Engineer: The target is a TetR/AcrR family transcriptional regulator from Rhizobium, possibly one domain of it: MTEQSPKYVSTDTRRREIAAAVRALIVEKGIDGLRTRDVAARVGINIATLHYHVPSKEALLGLVMDTLQEEFIEQGQRVNQIALDPLGRLKLEIAEYKSLLVHKPDLLPLIEEIGKRARLDPLLEPKVRAMRINWHRRFVTILEEGRAAGQFRSTLDPEAGAHIVIGALVSFQYKPRHLLSLFDSVAEELIRSFTAAPI

The starting binder is a nanobody: QVQLVESGGGSVQAGGSLRLSCAASGYIDNIRYMAWFRQAPGKGDERVAVINVRGGRTNYADSVKGRFTISQDNAKNTVYLQMNSLKPEDTALYYCASLIFKGRFDYEINWGQGTQVTVSS

In silico complex, binder last:
Amino acid sequence: MTEQSPKYVSTDTRRREIAAAVRALIVEKGIDGLRTRDVAARVGINIATLHYHVPSKEALLGLVMDTLQEEFIEQGQRVNQIALDPLGRLKLEIAEYKSLLVHKPDLLPLIEEIGKRARLDPLLEPKVRAMRINWHRRFVTILEEGRAAGQFRSTLDPEAGAHIVIGALVSFQYKPRHLLSLFDSVAEELIRSFTAAPI
Amino acid sequence: QVQLVESGGGSVQAGGSLRLSCAASGYIDNIRYMAWFRQAPGKGDERVAVINVRGGRTNYADSVKGRFTISQDNAKNTVYLQMNSLKPEDTALYYCASLIFKGRFDYEINWGQGTQVTVSS
């Protein structure tokens, strides 16, 4: 409702600064090496100020998840408005994952490490689950629309298809790096399976 | 690298017309889509129109259907936005965007600087 005007605007900016510092420190030292004093130093604030905004290590990780979700949603909305058809949107979603895998190699491992901790944390678990559900829902929507538009086969099950796509994409986090060259071929096979007539 | 330059913005009275241009240069061979976006004061971005440059298919925001037309001149690598029956609510900074597939699952989006359109009552 009513807020102290300059401090709340500064708090939102501070929030993003804190999240960026936490991401960098996790890459440098791992989650177990993350210390709130190092975050405060990286941002350039005293530790009492940091604790006021983010009172625990788990809250720091929650902030990272919140800001990542916001970034993924914003980017996805802009890209999806340019592609005219469900097949184009599917290719763009797949390409976005490839870009993370290739160009931001620290990001997917970071999300995975936070996800491991979330299993036992009532603050983190809903945030991680929401990110997964949101990603899955984007594929379900694309596949439903593509089936309705005749771009994908009428027998396609969009829920199952979304699980298949995500499973295939995520598998590349665990493959030896030299097999990353298979990404496009695997993605093309998935697309063909969605467009092919049943036997 | 693709560069996009918008032109044709300006001031016009309500009911008037303007034609915006977006000229593409650089590595343009694989452009798949060209789009017009606008940002009105205090509002987020709105995708106004998009064209698939290979097949010519188009789509428009509901707010501009029947009044705006996107078209292309492939010889000049230019996309146009013909804006008719302009209203004060069409006042915005208009940007163009290009989407290129650089490989089977690699894409690039490029944005222009924008051109201002002001529609007075």

How does it sit?

Analyst: Every structure and binding effect here is a model prediction, not an experimental finding. Numbering runs sequentially along each chain, with no antibody scheme.

The binder's CDR3 lies across a largely helical surface. Its F105 nestles among target K91, I94, A95, D184, A187, E188 and I191, while its Y107 covers target V79, L92 and A95 and hydrogen-bonds to E96. From CDR1, Y33 meets the target's I82 to D85 stretch, and framework residues reach target R78, Q81 and I82.

Engineer: Rate the binder replacements D106->E and I109->L together as positive, negative or null for affinity.

Analyst: Positive, the prediction says, so they enter the running best. D106 forms a salt bridge with target K98 but lies near the like-charged target D184. E106 does neither, only grazing target A95. L109 keeps target I82 and lets go of V79. Relief of repulsion may help, though neither replacement is isolated.

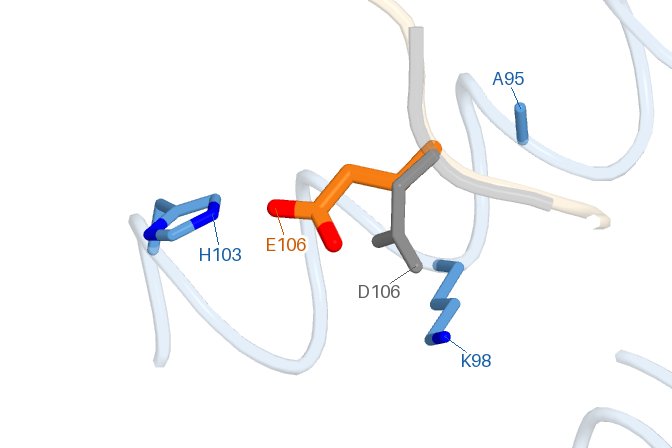
D106->E near target A95, K98 and H103, with the old side chain gray, the new one orange and target residues blue. The close-ups each come from a single predicted structure, whose polar contacts are dashed; the text follows the consensus of the predictions, so the two can differ.

Engineer: If I31->D, R32->G, I100->L and R104->K were the only differences from the running best, would binding remain the same?

Analyst: No, it is predicted to increase, and all are kept. Binder positions 31, 32 and 100 have no steady target contact before or after. R104 rests against target E188, and K104 adds a salt bridge there. A positive charge suits that acidic patch, but the credit belongs to the group.

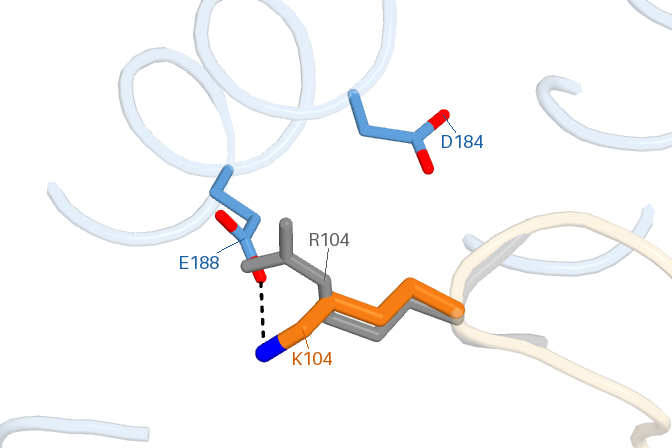
R104->K beside target D184 and E188.

Engineer: Can F101->L, F105->W and E106->G be regarded as beneficial for engaging the target?

Analyst: No, they are predicted to be highly detrimental and are dropped. In the running best, F101 lies against target K91 and L92, F105 fills its niche, and E106 now pairs with target K98. The variant cannot be placed reliably, so its contacts are unknown. Tryptophan may be too bulky, or glycine may loosen the loop.

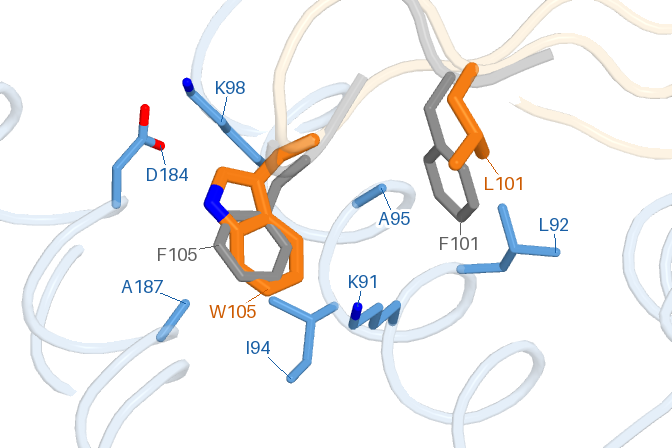
F105->W and F101->L near target K91, L92, I94, A95, K98, D184 and A187.

Engineer: Would ordering F105->E, E106->Q and Y107->W give me a better binder than I have now?

Analyst: No, a far worse one is expected, with no dependable pose. Glutamate would bring a negative charge to F105's partly hydrophobic niche, beside target D184 and E188. Tryptophan would remove the hydroxyl of Y107, which now hydrogen-bonds to target Q75 and E96, and Q106 cannot form a salt bridge.

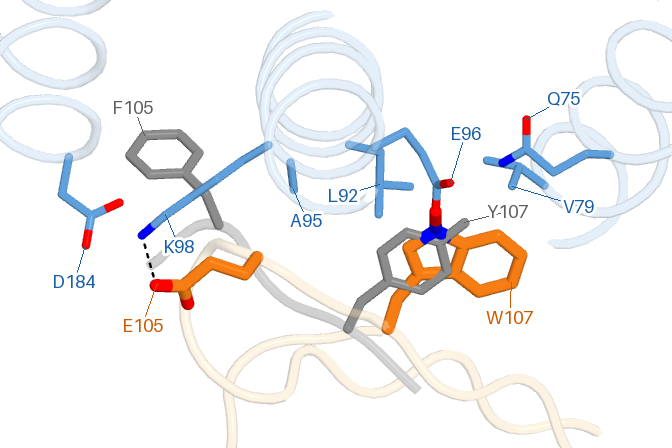
F105->E and Y107->W near target Q75, V79, L92, A95, E96, K98 and D184.

Engineer: Is the effect of L99->T, F101->Q, F105->Y and Y107->W on affinity positive, negative or null?

Analyst: Strongly negative in the prediction, and the binding position becomes uncertain. The binder's L99 covers target V79, I82 and L92, with F101 also on L92. Polar replacements plausibly suit that greasy surface poorly, but both neighboring aromatics in CDR3 grow too, so the cause is unresolved.

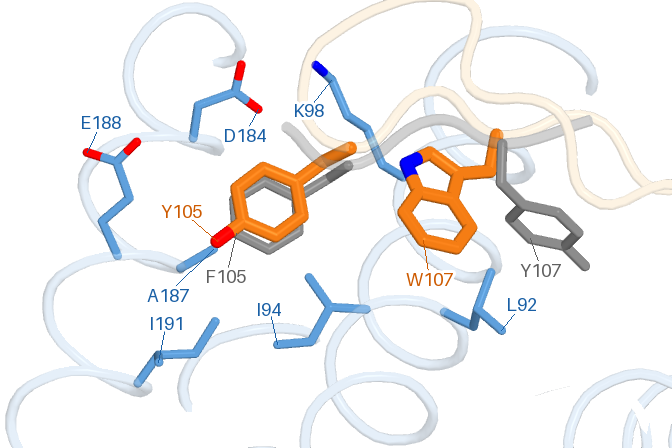
F105->Y and Y107->W near target L92, I94, K98, D184, A187, E188 and I191.

Engineer: What is the net effect on binding when the running best takes Y33->F, F105->L and Y107->T?

Analyst: A large predicted loss, and no trustworthy pose emerges. Phenylalanine lacks the hydroxyl that Y33 offers target D85. Leucine and threonine are smaller than the rings they replace and would probably leave gaps against the target's helices.

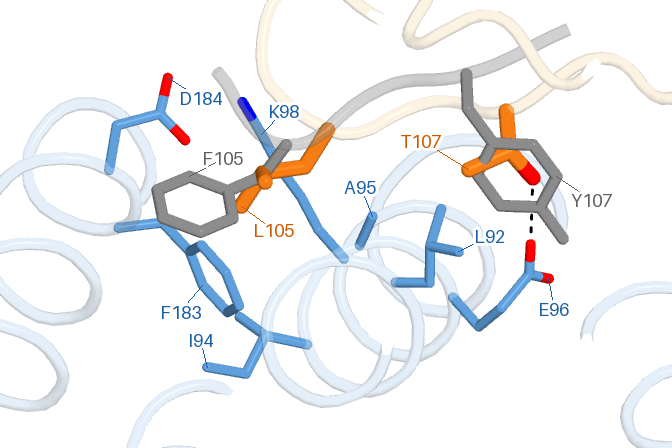
F105->L and Y107->T near target L92, I94, A95, E96, K98, F183 and D184.

Engineer: Rate F105->M alone for affinity.

Analyst: Negative, most likely, so F105 stays. In the model, methionine keeps target I94, D184, A187 and I191 and reaches F183, but loses K91, A95 and E188. This replacement stands alone, and it suggests that hydrophobicity is not enough: a flat ring seems to span the niche better than a slender, flexible chain.

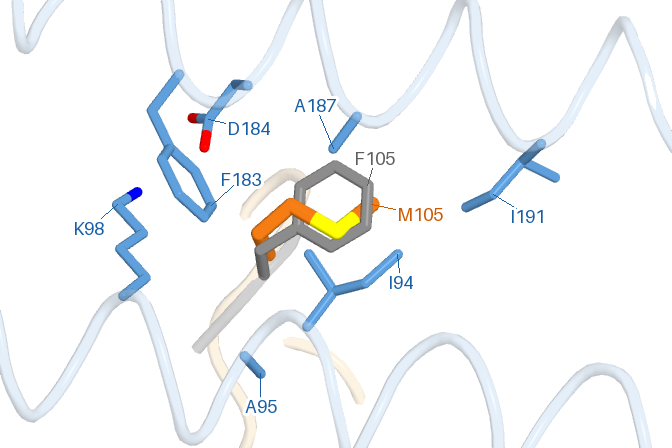
F105->M among target I94, A95, K98, F183, D184, A187 and I191.

Engineer: With Y107->D and L109->G as the only differences, would binding remain the same?

Analyst: No, it is predicted to fall sharply, leaving no credible placement. Aspartate would give up Y107's cover of target V79, L92 and A95 and put a negative charge near target E96. L109 only brushes target I82, so position 107 is the likelier cause, although glycine could also unsettle the loop.

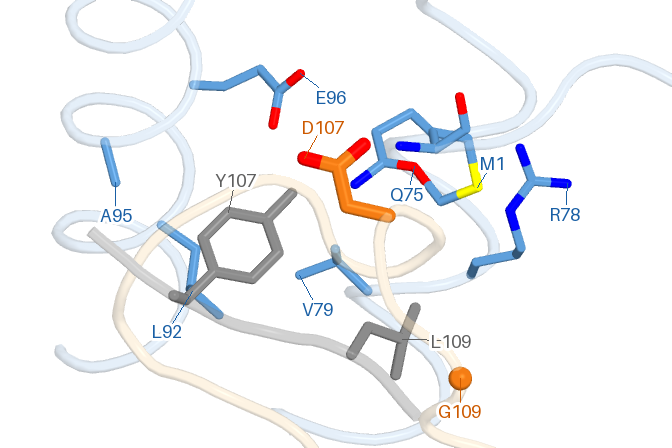
Y107->D and L109->G, laid onto the earlier design's pose, near target M1, Q75, R78, V79, L92, A95 and E96.

Engineer: Can E106->V be regarded as beneficial?

Analyst: Yes, it is predicted to be beneficial, and it joins the running best. It trades the salt bridge to target K98 for light contact with A95 and K98, so that bridge appears dispensable. Elsewhere, the binder's Y33 shifts from target I82 and A83 toward G88, and its R47 picks up I82 and A83. Valine may steady the loop or remove an unwelcome charge; the contacts don't settle it.

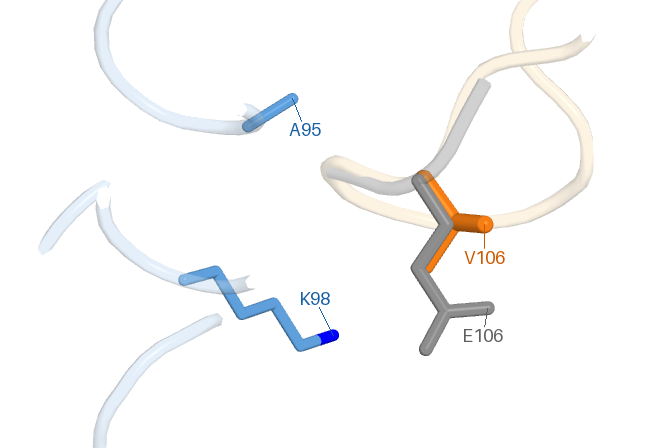
E106->V beside target A95 and K98.

Engineer: Would ordering F101->R and Y107->L give me a better binder?

Analyst: No, a much worse one is predicted, and its pose is unreliable. Arginine would put a positive charge where F101 meets target K91 and L92. Leucine stays hydrophobic but cannot make Y107's hydrogen bonds to target Q75 and E96. Either could matter.

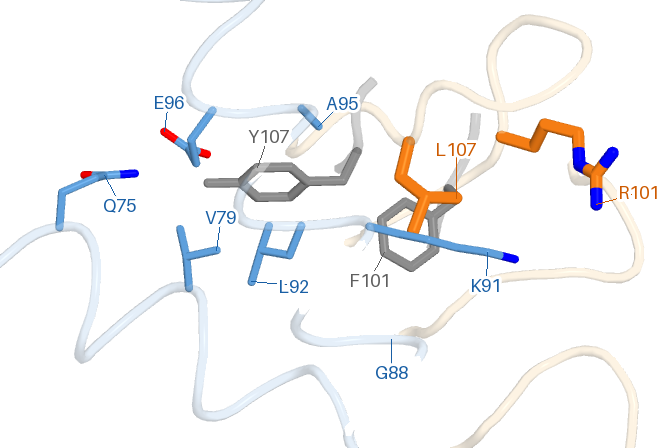
Y107->L and F101->R near target Q75, V79, G88, K91, L92, A95 and E96.

Engineer: Is the effect of N30->S, V53->I and R57->S positive, negative or null?

Analyst: About null for predicted affinity, so the running best stands. Binder positions 30 and 53 make no lasting target contact with either side chain. R57 only skims target D85 and Q151, and serine gives that up at little apparent cost.

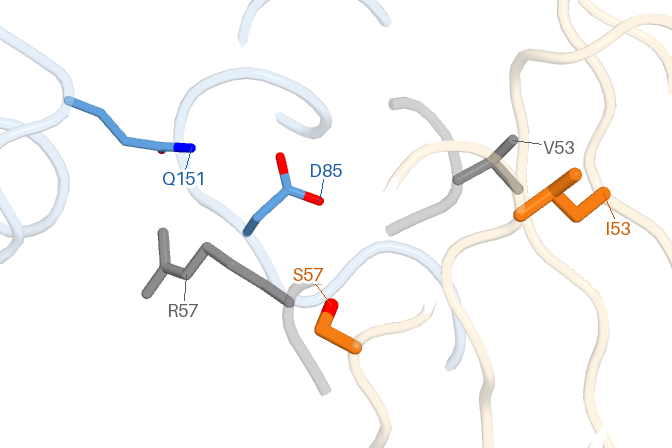
R57->S and V53->I, with target D85 and Q151.

Engineer: What is the net effect of D31->K, L99->Y, F105->P and V106->F?

Analyst: A large net loss in predicted binding, with no convincing pose. The binder's D31 by now has a salt bridge with target K91, which lysine would turn into repulsion. Proline removes F105's aromatic ring and constrains the backbone, while the bulkier residues at 99 and 106 may crowd the interface.

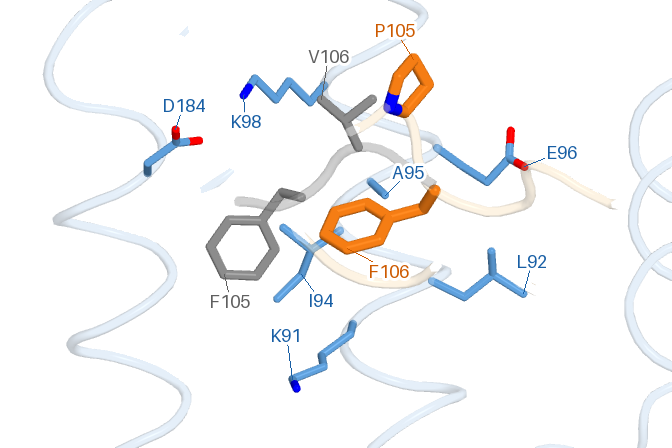
F105->P and V106->F, laid onto the earlier design's pose, near target K91, L92, I94, A95, E96, K98 and D184.

Engineer: Rate Y33->F, V50->I, F105->L and Y107->F for affinity.

Analyst: Strongly negative, most likely, and the complex cannot be modelled with confidence. The chemistry looks conservative, yet it removes the hydroxyls behind Y33's hydrogen bonds to target D85 and the G88 backbone, and Y107's to target Q75 and E96. F105's ring goes too, so the hydroxyls cannot be singled out. V50 has only glancing contact with target I82 and A83.

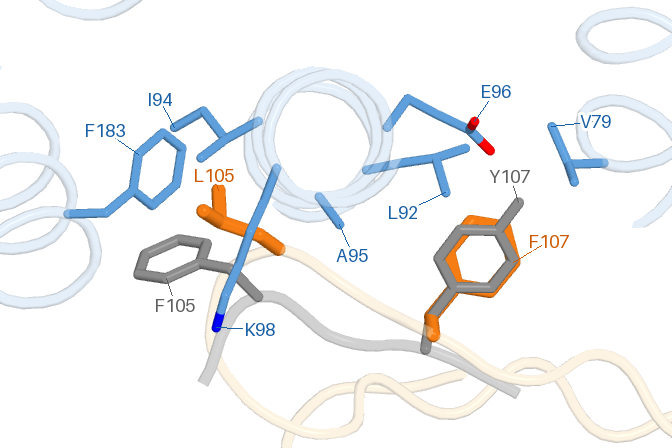
F105->L and Y107->F, laid onto the earlier design's pose, near target V79, L92, I94, A95, E96, K98 and F183.

Engineer: If Y33->P, V50->P, F101->W and L109->D were the only differences, would binding remain the same?

Analyst: No, a steep decrease is predicted. P33 touches target I82 but loses the tyrosine's hydrogen bonds, and the binder's D31 parts from target K91. New contacts don't compensate: P50 meets target L84, W101 adds A95, and D109 leaves I82 for V79 and a salt bridge with R78. The prolines may also strain the nanobody's strands.

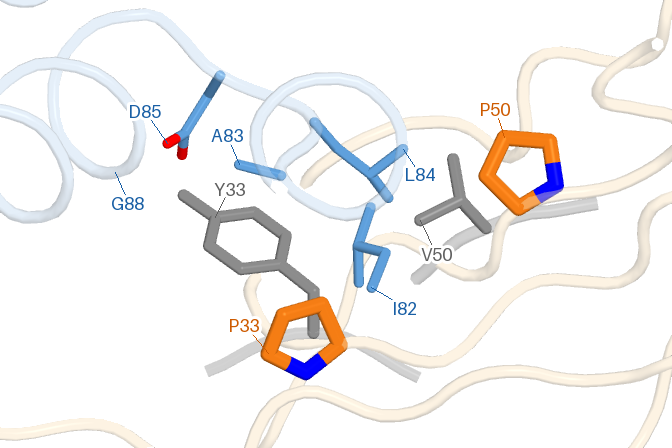
Y33->P and V50->P near target I82, A83, L84, D85 and G88.

Engineer: Can Y33->I, F101->I, K104->R and L109->F be regarded as beneficial?

Analyst: No, the prediction is strongly detrimental. I33 retains only target L84, and I101 comes away from target K91 and L92. The binder's D31 and N52 lose their links to target K91 and D85, respectively. R104 preserves the salt bridge to target E188 and F109 adds target L92, so the lost rings at 33 and 101 are the likelier causes.

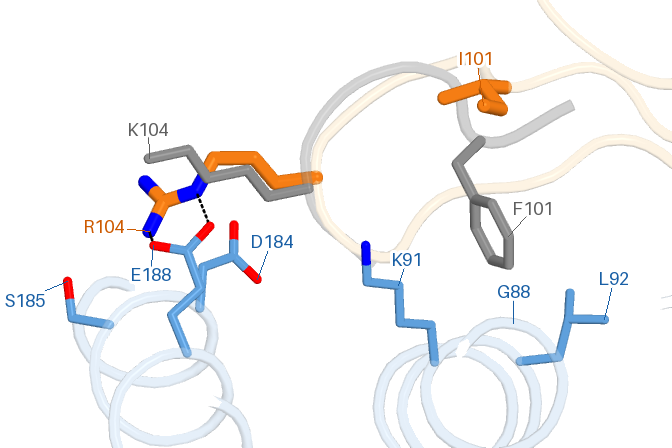
K104->R and F101->I near target G88, K91, L92, D184, S185 and E188.

Engineer: Would ordering D29->S, N30->S and R57->S give me a better binder?

Analyst: No, a roughly equivalent one is expected, so they are not kept. Binder positions 29 and 30 stay clear of the target, and S57 again gives up faint contact with target D85 and Q151. The binder's Y33 slides from target L84 and G88 to I82 and A83 with little apparent consequence.

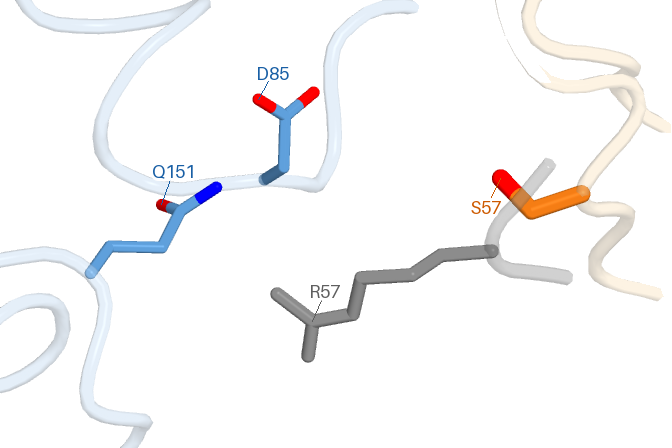
R57->S, with target D85 and Q151.

Engineer: Is the effect of G55->D, K102->I and G103->K positive, negative or null?

Analyst: Positive, by prediction, and they enter the running best. None of these positions steadily touches the target before or after. The binder's Y33 moves toward target I82 and A83, but the previous candidate shows that shift without a gain. The contacts don't explain this result, though loop shape might.

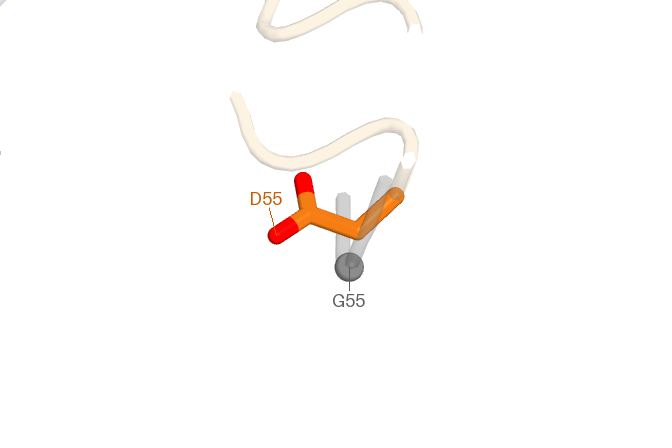
G55->D, with no target residue close enough to be drawn.

Engineer: Which design is best overall?

Analyst: That candidate, which has a confidently modelled interface and is predicted to bind far better than the start. It carries I31->D, R32->G, G55->D, I100->L, K102->I, G103->K, R104->K, D106->V and I109->L.

Its sequence is: QVQLVESGGGSVQAGGSLRLSCAASGYIDNDGYMAWFRQAPGKGDERVAVINVRDGRTNYADSVKGRFTISQDNAKNTVYLQMNSLKPEDTALYYCASLLFIKKFVYELNWGQGTQVTVSS

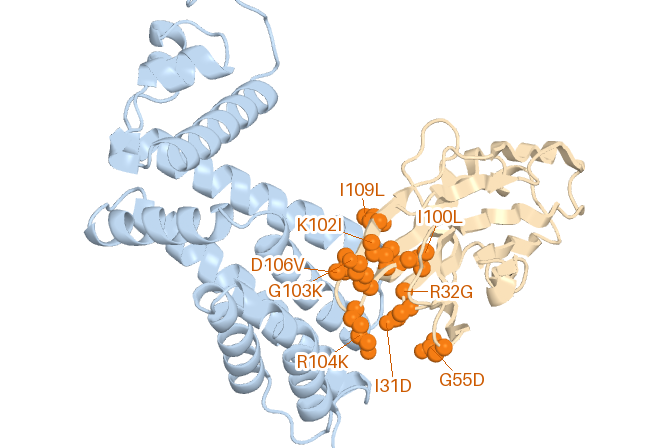
The whole final complex, with the target pale blue, the binder pale orange and side chains that differ from the start as orange spheres.

Engineer: What does this target want from a binder?

Analyst: The predictions favor phenylalanine at binder position 105, in the niche lined by target I94, A95, A187 and I191. They favor tyrosine at 107, covering target V79 and L92 while bonding to Q75 and E96, and at 33, bonding to target D85. Hydrophobic L99 and F101 complete the cover of target L92. Among these, only position 105 is tested alone, so the rest is inferred from grouped replacements.

At the edges, they favor a positive side chain at 104 facing target E188, aspartate at 31 facing target K91, and valine over glutamate at 106. Binder positions 29, 30, 53 and 57 appear tolerant. Avoid shrinking or charging the aromatic positions, stripping the tyrosine hydroxyls, or putting proline into the interface, and don't assume that an extra salt bridge means tighter predicted binding.